Engineer: The target is a cyclophilin TM1367-like domain-containing protein.

Target sequence: MKIRIKFPIGSIEGELNDSDTAKAIYESLPIKARANTWGKEIYFGIPVFKDEENAEAIVNLGDIGYWPPGHALCLFFGPTPVSKGNEIRPASPVNIVGKFNVDLNLLEKVTDGMDITIEKA

Starting nanobody: EVQLLESGGGEVQPGGSLRLSCAASGFTGDYEWESWYRQAPGKQREWVSTIYISGKTYYAESVKGRFTISRDNAKNTLYLQMSSLRAEDTAVYYCAKSVAFTTGGTIEVMDYWGQGTLVTVKP

Predicted complex (target, then binder):
């Protein structure tokens, strides 16, 4: 399921997988929210309420995660404040719901409170 | 307007207890959830705990078993009961409220933050 992630400063393309969490996210689009940064992670709250679904404690570059405690969509593009070495570690396990095209020049310019829109592509 | 006001911070000895409060007022949306975050000097803000409107709770691993989040719906007040406090718990604690609502077929999520209350656990 193709998606577009839009910021005032540019957009990136992604694809949601076929998990139940990913389907629920896709059906809730379009969503407007405000970005939060945490190390090399961008996250924002979404109105999707899912428990863990094969959740992972360590994720990969370009993973889209869903974080149950914050009801948040997460974009991972590098280590977080709790990562060990070069691993990418969320605050707690996340459901992997897809992948996005990592554009570091864009993603490293995202600041807290920046407008973000997620839409079907 | 949603307004959030934290209170209950202060100085405590290691092993001590504090209860933080967050009084909320203003608009509620179709969906909402409330959290505590904290920020220690020189660090990024970190998540502490969340409570859903359903009553389901989540805790960061570093505070599990020591902190309890709760809500008094009649007073529209969020609480964080902190016990067995440690030096690493020293931080400014923020309450946060997220609200989702639909405008013109688009779901919009807004985040609201309090100004914070300082908790200092003496060395």
């Amino acid at each position: 399921m193709k998606i577009r992630i839009k910021f005032p400063i540019g957009s990136i393309e992604g694809e949601l997988n076929d998990s139940d969490t990913a389907k629920a996210i896709y059906e809730s689009l379009p969503i407007k929210a405000r970005a939060n940064t945490w190390g090399k992670e961008i996250y924002f709250g979404i109105p999707v309420f899912k428990d863990e679904e094969n959740a992972e404690a360590i994720v990969n570059l370009g993973d889209i995660g869903y974080w149950p405690p914050g009801h948040a969509l997460c974009l991972f593009f590098g280590p977080t404040p709790v990562s060990k070495g070069n691993e990418i570690r969320p605050a707690s396990p996340v459901n992997i719901v897809g992948k996005f095209n990592v554009d570091l020049n864009l993603l490293e310019k995202v600041t807290d409170g920046m407008d973000i829109t997620i839409e079907k592509a | 307007e949603v307004q959030l006001l934290e209170s209950g911070g202060g100085e405590v000895q290691p092993g001590g207890s504090l209860r933080l409060s967050c009084a909320a007022s203003g608009f509620t949306g179709d969906y909402e959830w409330e959290s505590w975050y904290r920020q220690a000097p020189g660090k990024q803000r970190e998540w502490v705990s969340t409570i859903y409107i359903s009553g389901k709770t989540y805790y960061a691993e570093s505070v599990k078993g020591r902190f309890t989040i709760s809500r008094d719906n009649a007073k529209n007040t969020l609480y964080l009961q902190m016990s067995s406090l440690r030096a690493e718990d020293t931080a400014v604690y923020y309450c946060a409220k997220s609200v989702a609502f639909t405008t013109g077929g688009t779901i919009e999520v807004m985040d609201y933050w309090g100004q914070g209350t300082l908790v200092t656990v003496k060395p």

Analyst: All structures and binding effects here are predictions, not measurements, and may be mistaken.

Engineer: Numbering the nanobody sequentially, how do Tyr58Ile, Glu108Tyr and Val109Ala together look for binding?

Analyst: Poor; predicted binding deteriorates, so the starting nanobody remains the working design. Its Tyr58 hydrogen-bonds to target Asp51 and rests on Pro69. Its Glu108 lies against target Lys32, while its Val109 pairs backbones with that lysine and touches target Gly45. The variant has no reliable placement, and no single swap can be blamed.

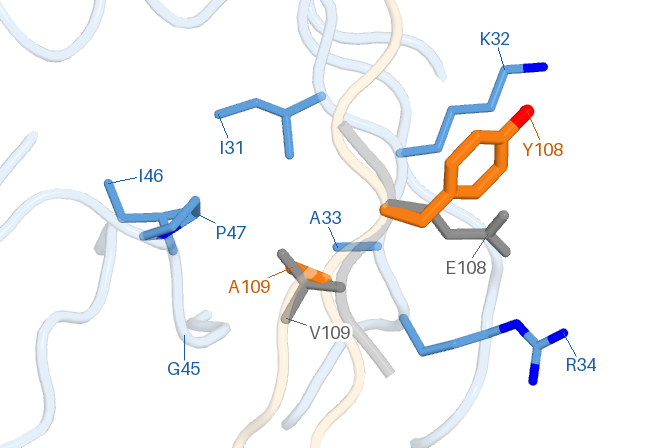
Val109Ala and Glu108Tyr near target Lys32 and Gly45, with old side chains gray, new ones orange and target residues blue. In every panel, a dashed line is a polar contact in that particular model; only those that persist from model to model count as bonds in the text.

Engineer: If a design with Tyr58Met, Ile107Leu and Val109Trp were built, would it beat the working design?

Analyst: Probably not; it is predicted to fall far short. Binder Ile107 nestles against target Ser28 and Pro47 and forms backbone hydrogen bonds with Pro30 and Lys32. Replacing branched, strand-favoring isoleucine and valine might upset that pairing, but the new contacts are uncertain and the tyrosine goes too.

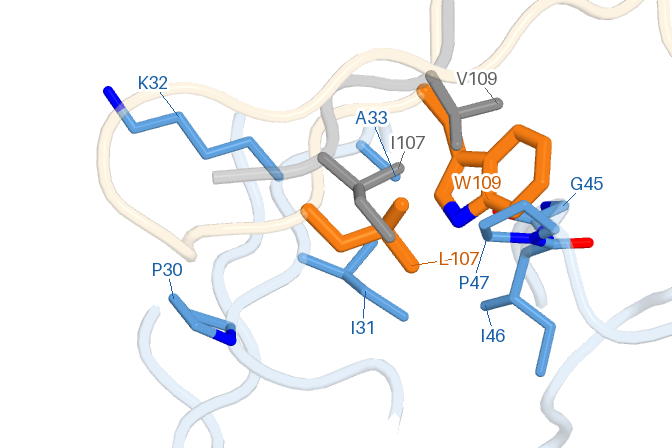
Val109Trp and Ile107Leu, overlaid on the earlier pose near target Pro30, Lys32 and Pro47.

Engineer: Does the Tyr31Phe design bind more tightly than the working design?

Analyst: No, far less tightly, as modelled. Tyr31, in the binder's CDR1 loop, leans on target Pro47 and Phe49. Phenylalanine keeps the ring and drops only a hydroxyl with no apparent target partner, yet no dependable pose emerges. The contacts don't explain this loss.

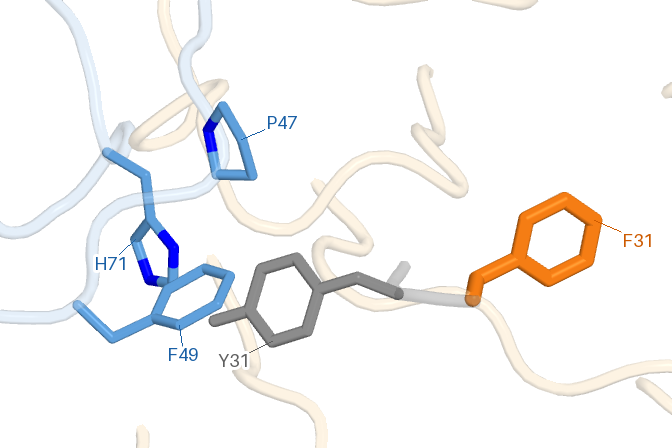
Tyr31Phe, overlaid on the earlier pose beside target Pro47, Phe49 and His71.

Engineer: Is Tyr58Glu enhancing, neutral or detrimental for affinity?

Analyst: Strongly detrimental, by prediction. This CDR2 swap removes the ring that covers target Pro69 and the hydroxyl that bonds to target Asp51. Glutamate's position is unresolved, but its negative charge could well be repelled by that aspartate.

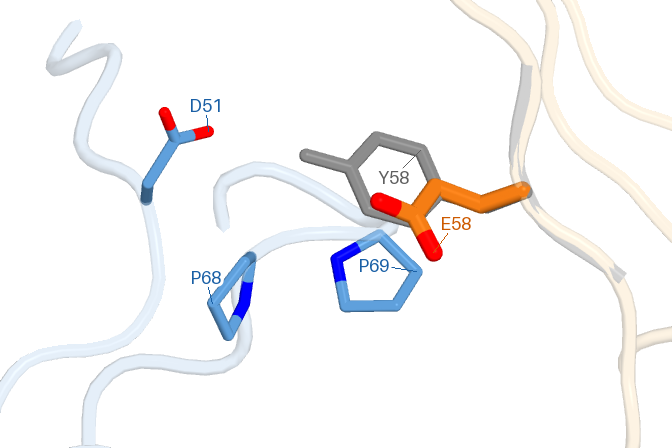
Tyr58Glu, superimposed on the earlier pose by target Asp51 and Pro69.

Engineer: Would Val109Tyr be a step backward?

Analyst: Yes, computed binding worsens sharply. The compact valine, in the binder's CDR3, sits against target Gly45 while its backbone bonds to target Lys32. Such a close approach may demand valine's shape, though the tyrosine cannot be placed with confidence.

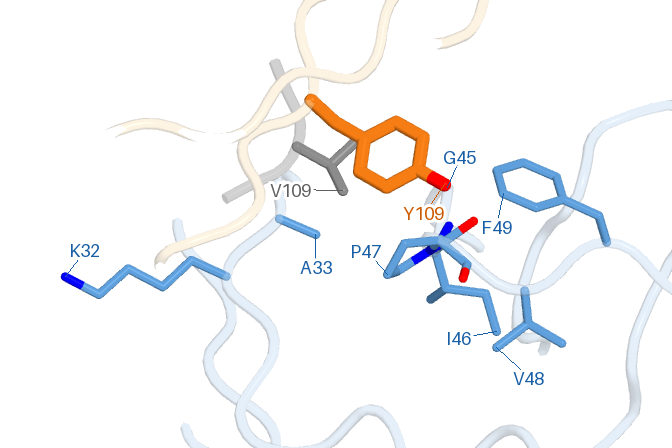
Val109Tyr near target Lys32, Gly45 and Pro47.

Engineer: How does Tyr52Leu look for binding?

Analyst: Unremarkable, with predicted binding about unchanged, so the swap is not kept. Binder Tyr52 hydrogen-bonds to target His71 and the Pro68 backbone. Leucine loses those bonds but still presses against the histidine, and binder Val109 picks up target Ile46. Either the bonds add little or the packing compensates.

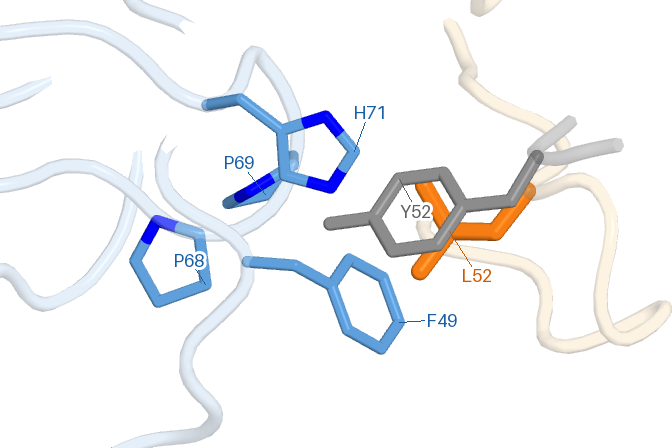
Tyr52Leu beside target Pro68 and His71.

Engineer: Would a design with Tyr31Val, Ala100Tyr and Val109Leu beat the working design?

Analyst: Probably not; it is expected to trail badly. Binder Tyr31 and Ala100 both touch target Pro47, with binder Val109 nearby on Gly45. Shrinking one side chain and enlarging the others may spoil that fit, but there is no trustworthy pose and the effects can't be separated.

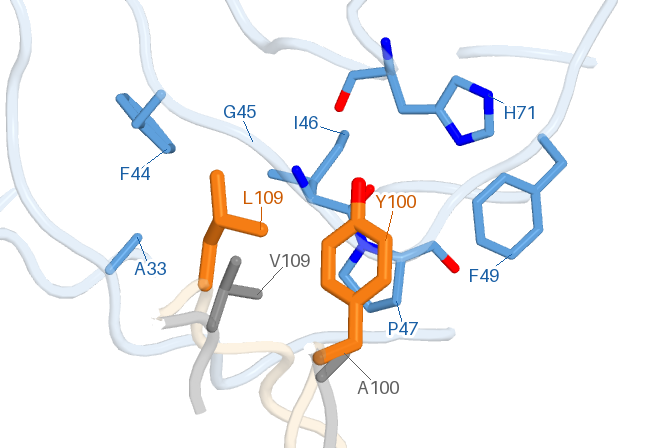
Val109Leu and Ala100Tyr, overlaid on the earlier pose near target Gly45, Pro47 and Phe49.

Engineer: Which binds more tightly, the Thr106Arg design or the working design?

Analyst: The working design, by a wide predicted margin. Its Thr106 tucks against target Pro30 and Lys32. A long, positive arginine might crowd that spot or repel the lysine, though where it would settle is unclear.

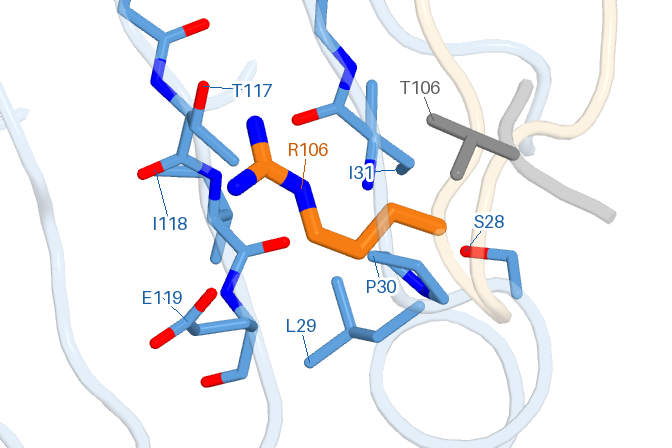
Thr106Arg, superimposed on the earlier pose by target Pro30, Ile31 and Lys32.

Engineer: Does Val109Gln make the nanobody bind more tightly?

Analyst: No, modelled binding is much weaker, with no convincing pose. Glutamine is longer and more polar than valine, so it may suit target Gly45 poorly and give less support to the backbone pairing with target Lys32.

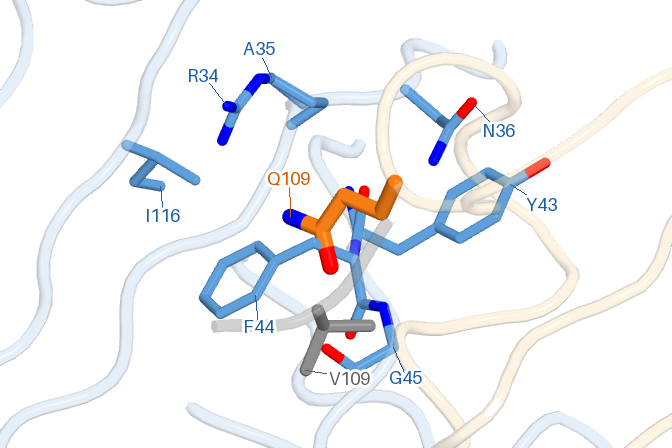
Val109Gln, overlaid on the earlier pose near target Arg34, Tyr43 and Gly45.

Engineer: How would you classify Gly105Ala: enhancing, neutral or detrimental?

Analyst: Severely detrimental to predicted affinity. Binder Gly105 only grazes target Pro30, and alanine's contacts are undetermined, so the interface offers little explanation. Perhaps the loop needs a backbone bend that glycine adopts more easily.

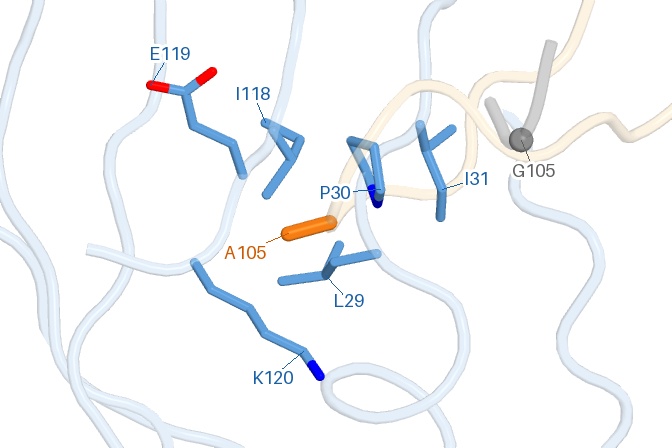
Gly105Ala, set on the earlier pose beside target Pro30 and Glu119.

Engineer: Would Val109Trp on its own be a step backward?

Analyst: Yes, a large one in the predictions. No clear binding position emerges, and the broad ring probably cannot fit where valine meets target Gly45. This swap is damaging even without the others that accompanied it earlier.

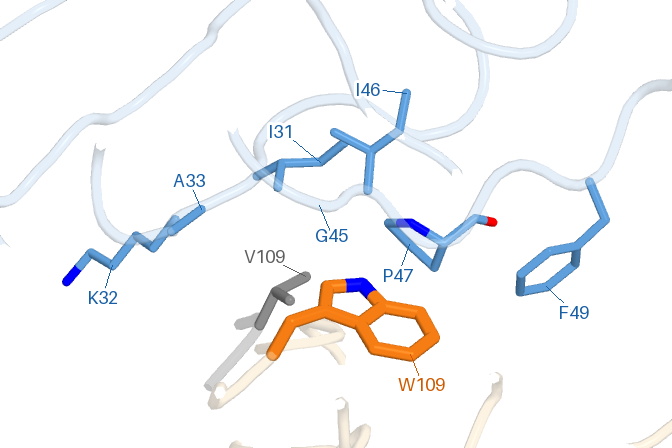
Val109Trp, overlaid on the earlier pose near target Lys32, Gly45 and Pro47.

Engineer: How do Trp33Leu, Thr50Ile and Ile107Val look together?

Analyst: Very poor; computed binding drops steeply. Binder Trp33 lies against target Gly45, Phe49 and His71 and hydrogen-bonds to the Gly70 backbone, while binder Thr50 bonds to the backbone of target Pro69. Leucine and isoleucine side chains cannot make those bonds, and valine shortens the reach toward target Pro47. Any of these could matter, and the new arrangement is uncertain.

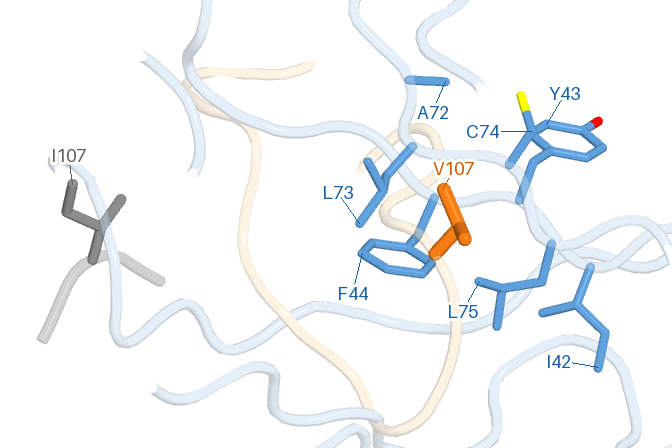
Ile107Val, superimposed on the earlier pose with target Tyr43, Phe44 and Leu73.

Engineer: If Glu32Asp, Tyr52Arg and Ser98Arg were combined, would that beat the working design?

Analyst: Most likely, yes. Predicted binding improves, and this becomes the working design. Binder Arg52 keeps tyrosine's packing and hydrogen bond with target His71, and trades the Pro68 bond for a salt bridge to target Asp51. Binder Glu32 and Ser98 have no stable partners, whereas Asp32 touches target Phe49, and Arg98 meets target Gly45 and bonds to the Gly70 and His71 backbones.

Elsewhere, binder Gln44 gains a bond to target Thr37 and binder Val109 reaches target Ile46. Binder Tyr31 leaves target Pro47 and Phe49, and binder Trp33 leaves target Gly45. Arginine's reach and hydrogen-bond donors plausibly suit this patch of acidic and backbone oxygens, but no swap earns the credit alone.

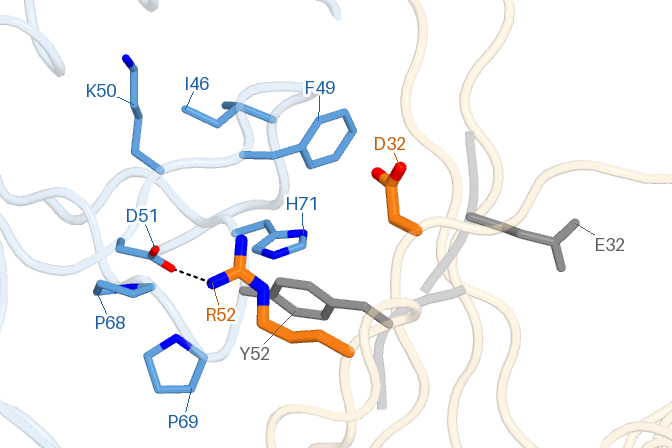
Tyr52Arg and Glu32Asp near target Phe49, Asp51 and His71.

Engineer: Which binds more tightly, this working design or one adding Thr50Asp, Arg98Phe and Val109Asp?

Analyst: The working design, by far, as modelled. Phenylalanine cannot reproduce binder Arg98's hydrogen bonds, and the aspartates bring charge where threonine meets target Pro69 and valine meets target Gly45 and Ile46. Burying charge is usually costly, but without a credible pose that remains an inference.

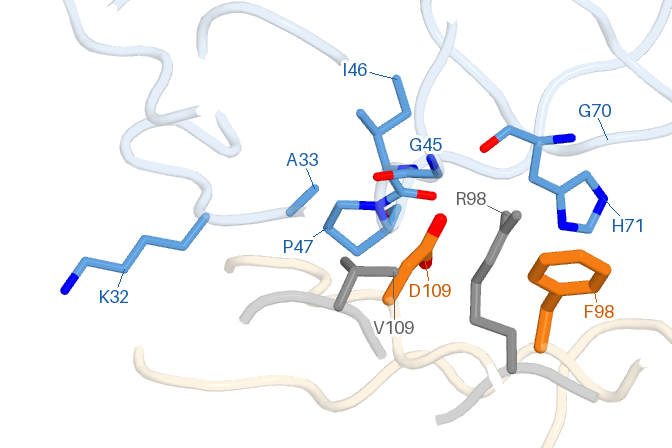
Val109Asp and Arg98Phe, overlaid on the earlier pose near target Gly45, Ile46 and His71.

Engineer: Does the Thr106Ile design bind more tightly?

Analyst: No, about as tightly by prediction, so threonine stays. Both side chains rest on target Pro30, Ile31 and Lys32, suggesting that a compact, branched shape matters more here than the hydroxyl.

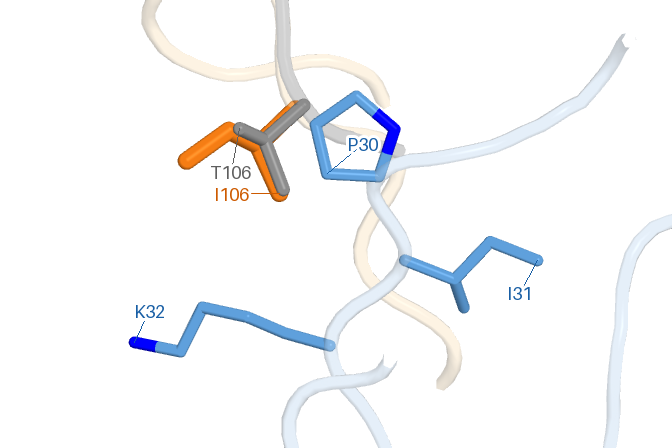
Thr106Ile beside target Pro30, Ile31 and Lys32.

Engineer: Would Thr103Gly be a step backward?

Analyst: No, a large predicted step forward, and it joins the working design. Neither residue has a lasting target contact. Elsewhere, binder Trp47 gains packing with target Ala91 and Ser92, and binder Trp33 shifts from target His71 to Gly70. Binder Thr50 and Arg98 lose their bonds to the target's Pro69 and Gly70 backbones, respectively. Glycine may let CDR3 relax and the nanobody reseat, but the contacts alone don't account for so large a gain.

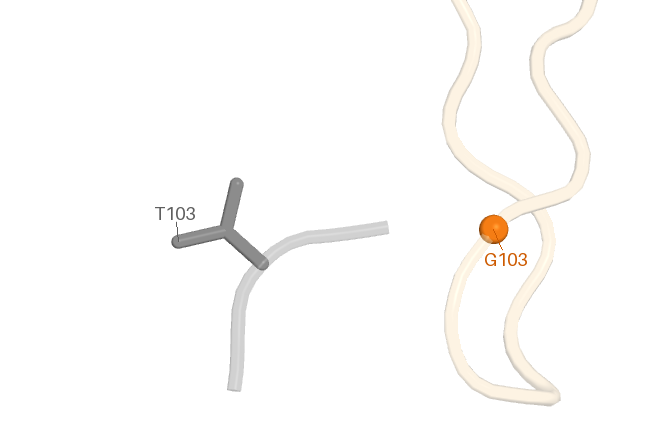
Thr103Gly, with the old binder overlaid on the new pose and no target residue close enough to draw.

Engineer: Which design is best overall?

Analyst: The one carrying Glu32Asp, Tyr52Arg, Ser98Arg and Thr103Gly. It is predicted to bind far better than the start, with a confidently modelled interface.

Final sequence: EVQLLESGGGEVQPGGSLRLSCAASGFTGDYDWESWYRQAPGKQREWVSTIRISGKTYYAESVKGRFTISRDNAKNTLYLQMSSLRAEDTAVYYCAKRVAFTGGGTIEVMDYWGQGTLVTVKP

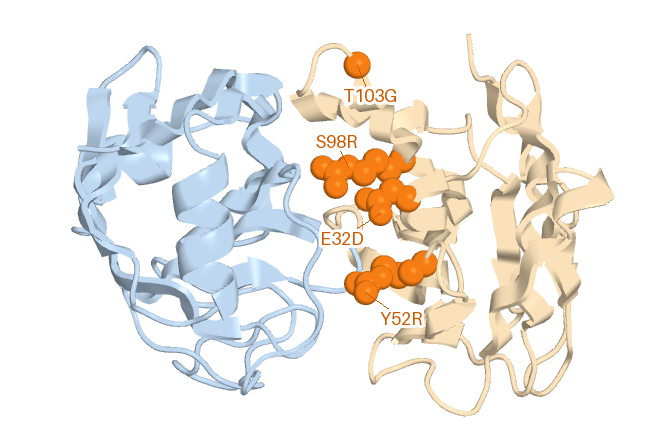
The final complex, with the target pale blue, the binder pale orange and side chains that differ from the start as orange spheres.

Engineer: What does this target want from a binder?

Analyst: The predictions favor aromatic packing around the target's Trp67 to Gly70 stretch, supplied by binder Trp33, Trp47 and Tyr58, with Thr50 alongside. They favor positive side chains facing its acidic loop, with binder Arg52 at target Asp51 and binder Lys56 at target Glu52. Hydrogen-bond donors suit its exposed backbone: binder Gln44 reaches target Thr37 and Gly39, and binder Arg98 ends up at target Ile46. The binder's hydrophobic Ile107 covers target Pro47 and Phe49, while its Asp32 bonds to target His71.

In CDR3, the predictions favor glycine at 103 and 105, threonine or isoleucine at 106, and valine at 109, although these are not among the final pose's main contacts. They argue against glutamate at binder position 58, arginine at 106, tyrosine, tryptophan or glutamine at 109 and, at least in the starting nanobody, phenylalanine at 31.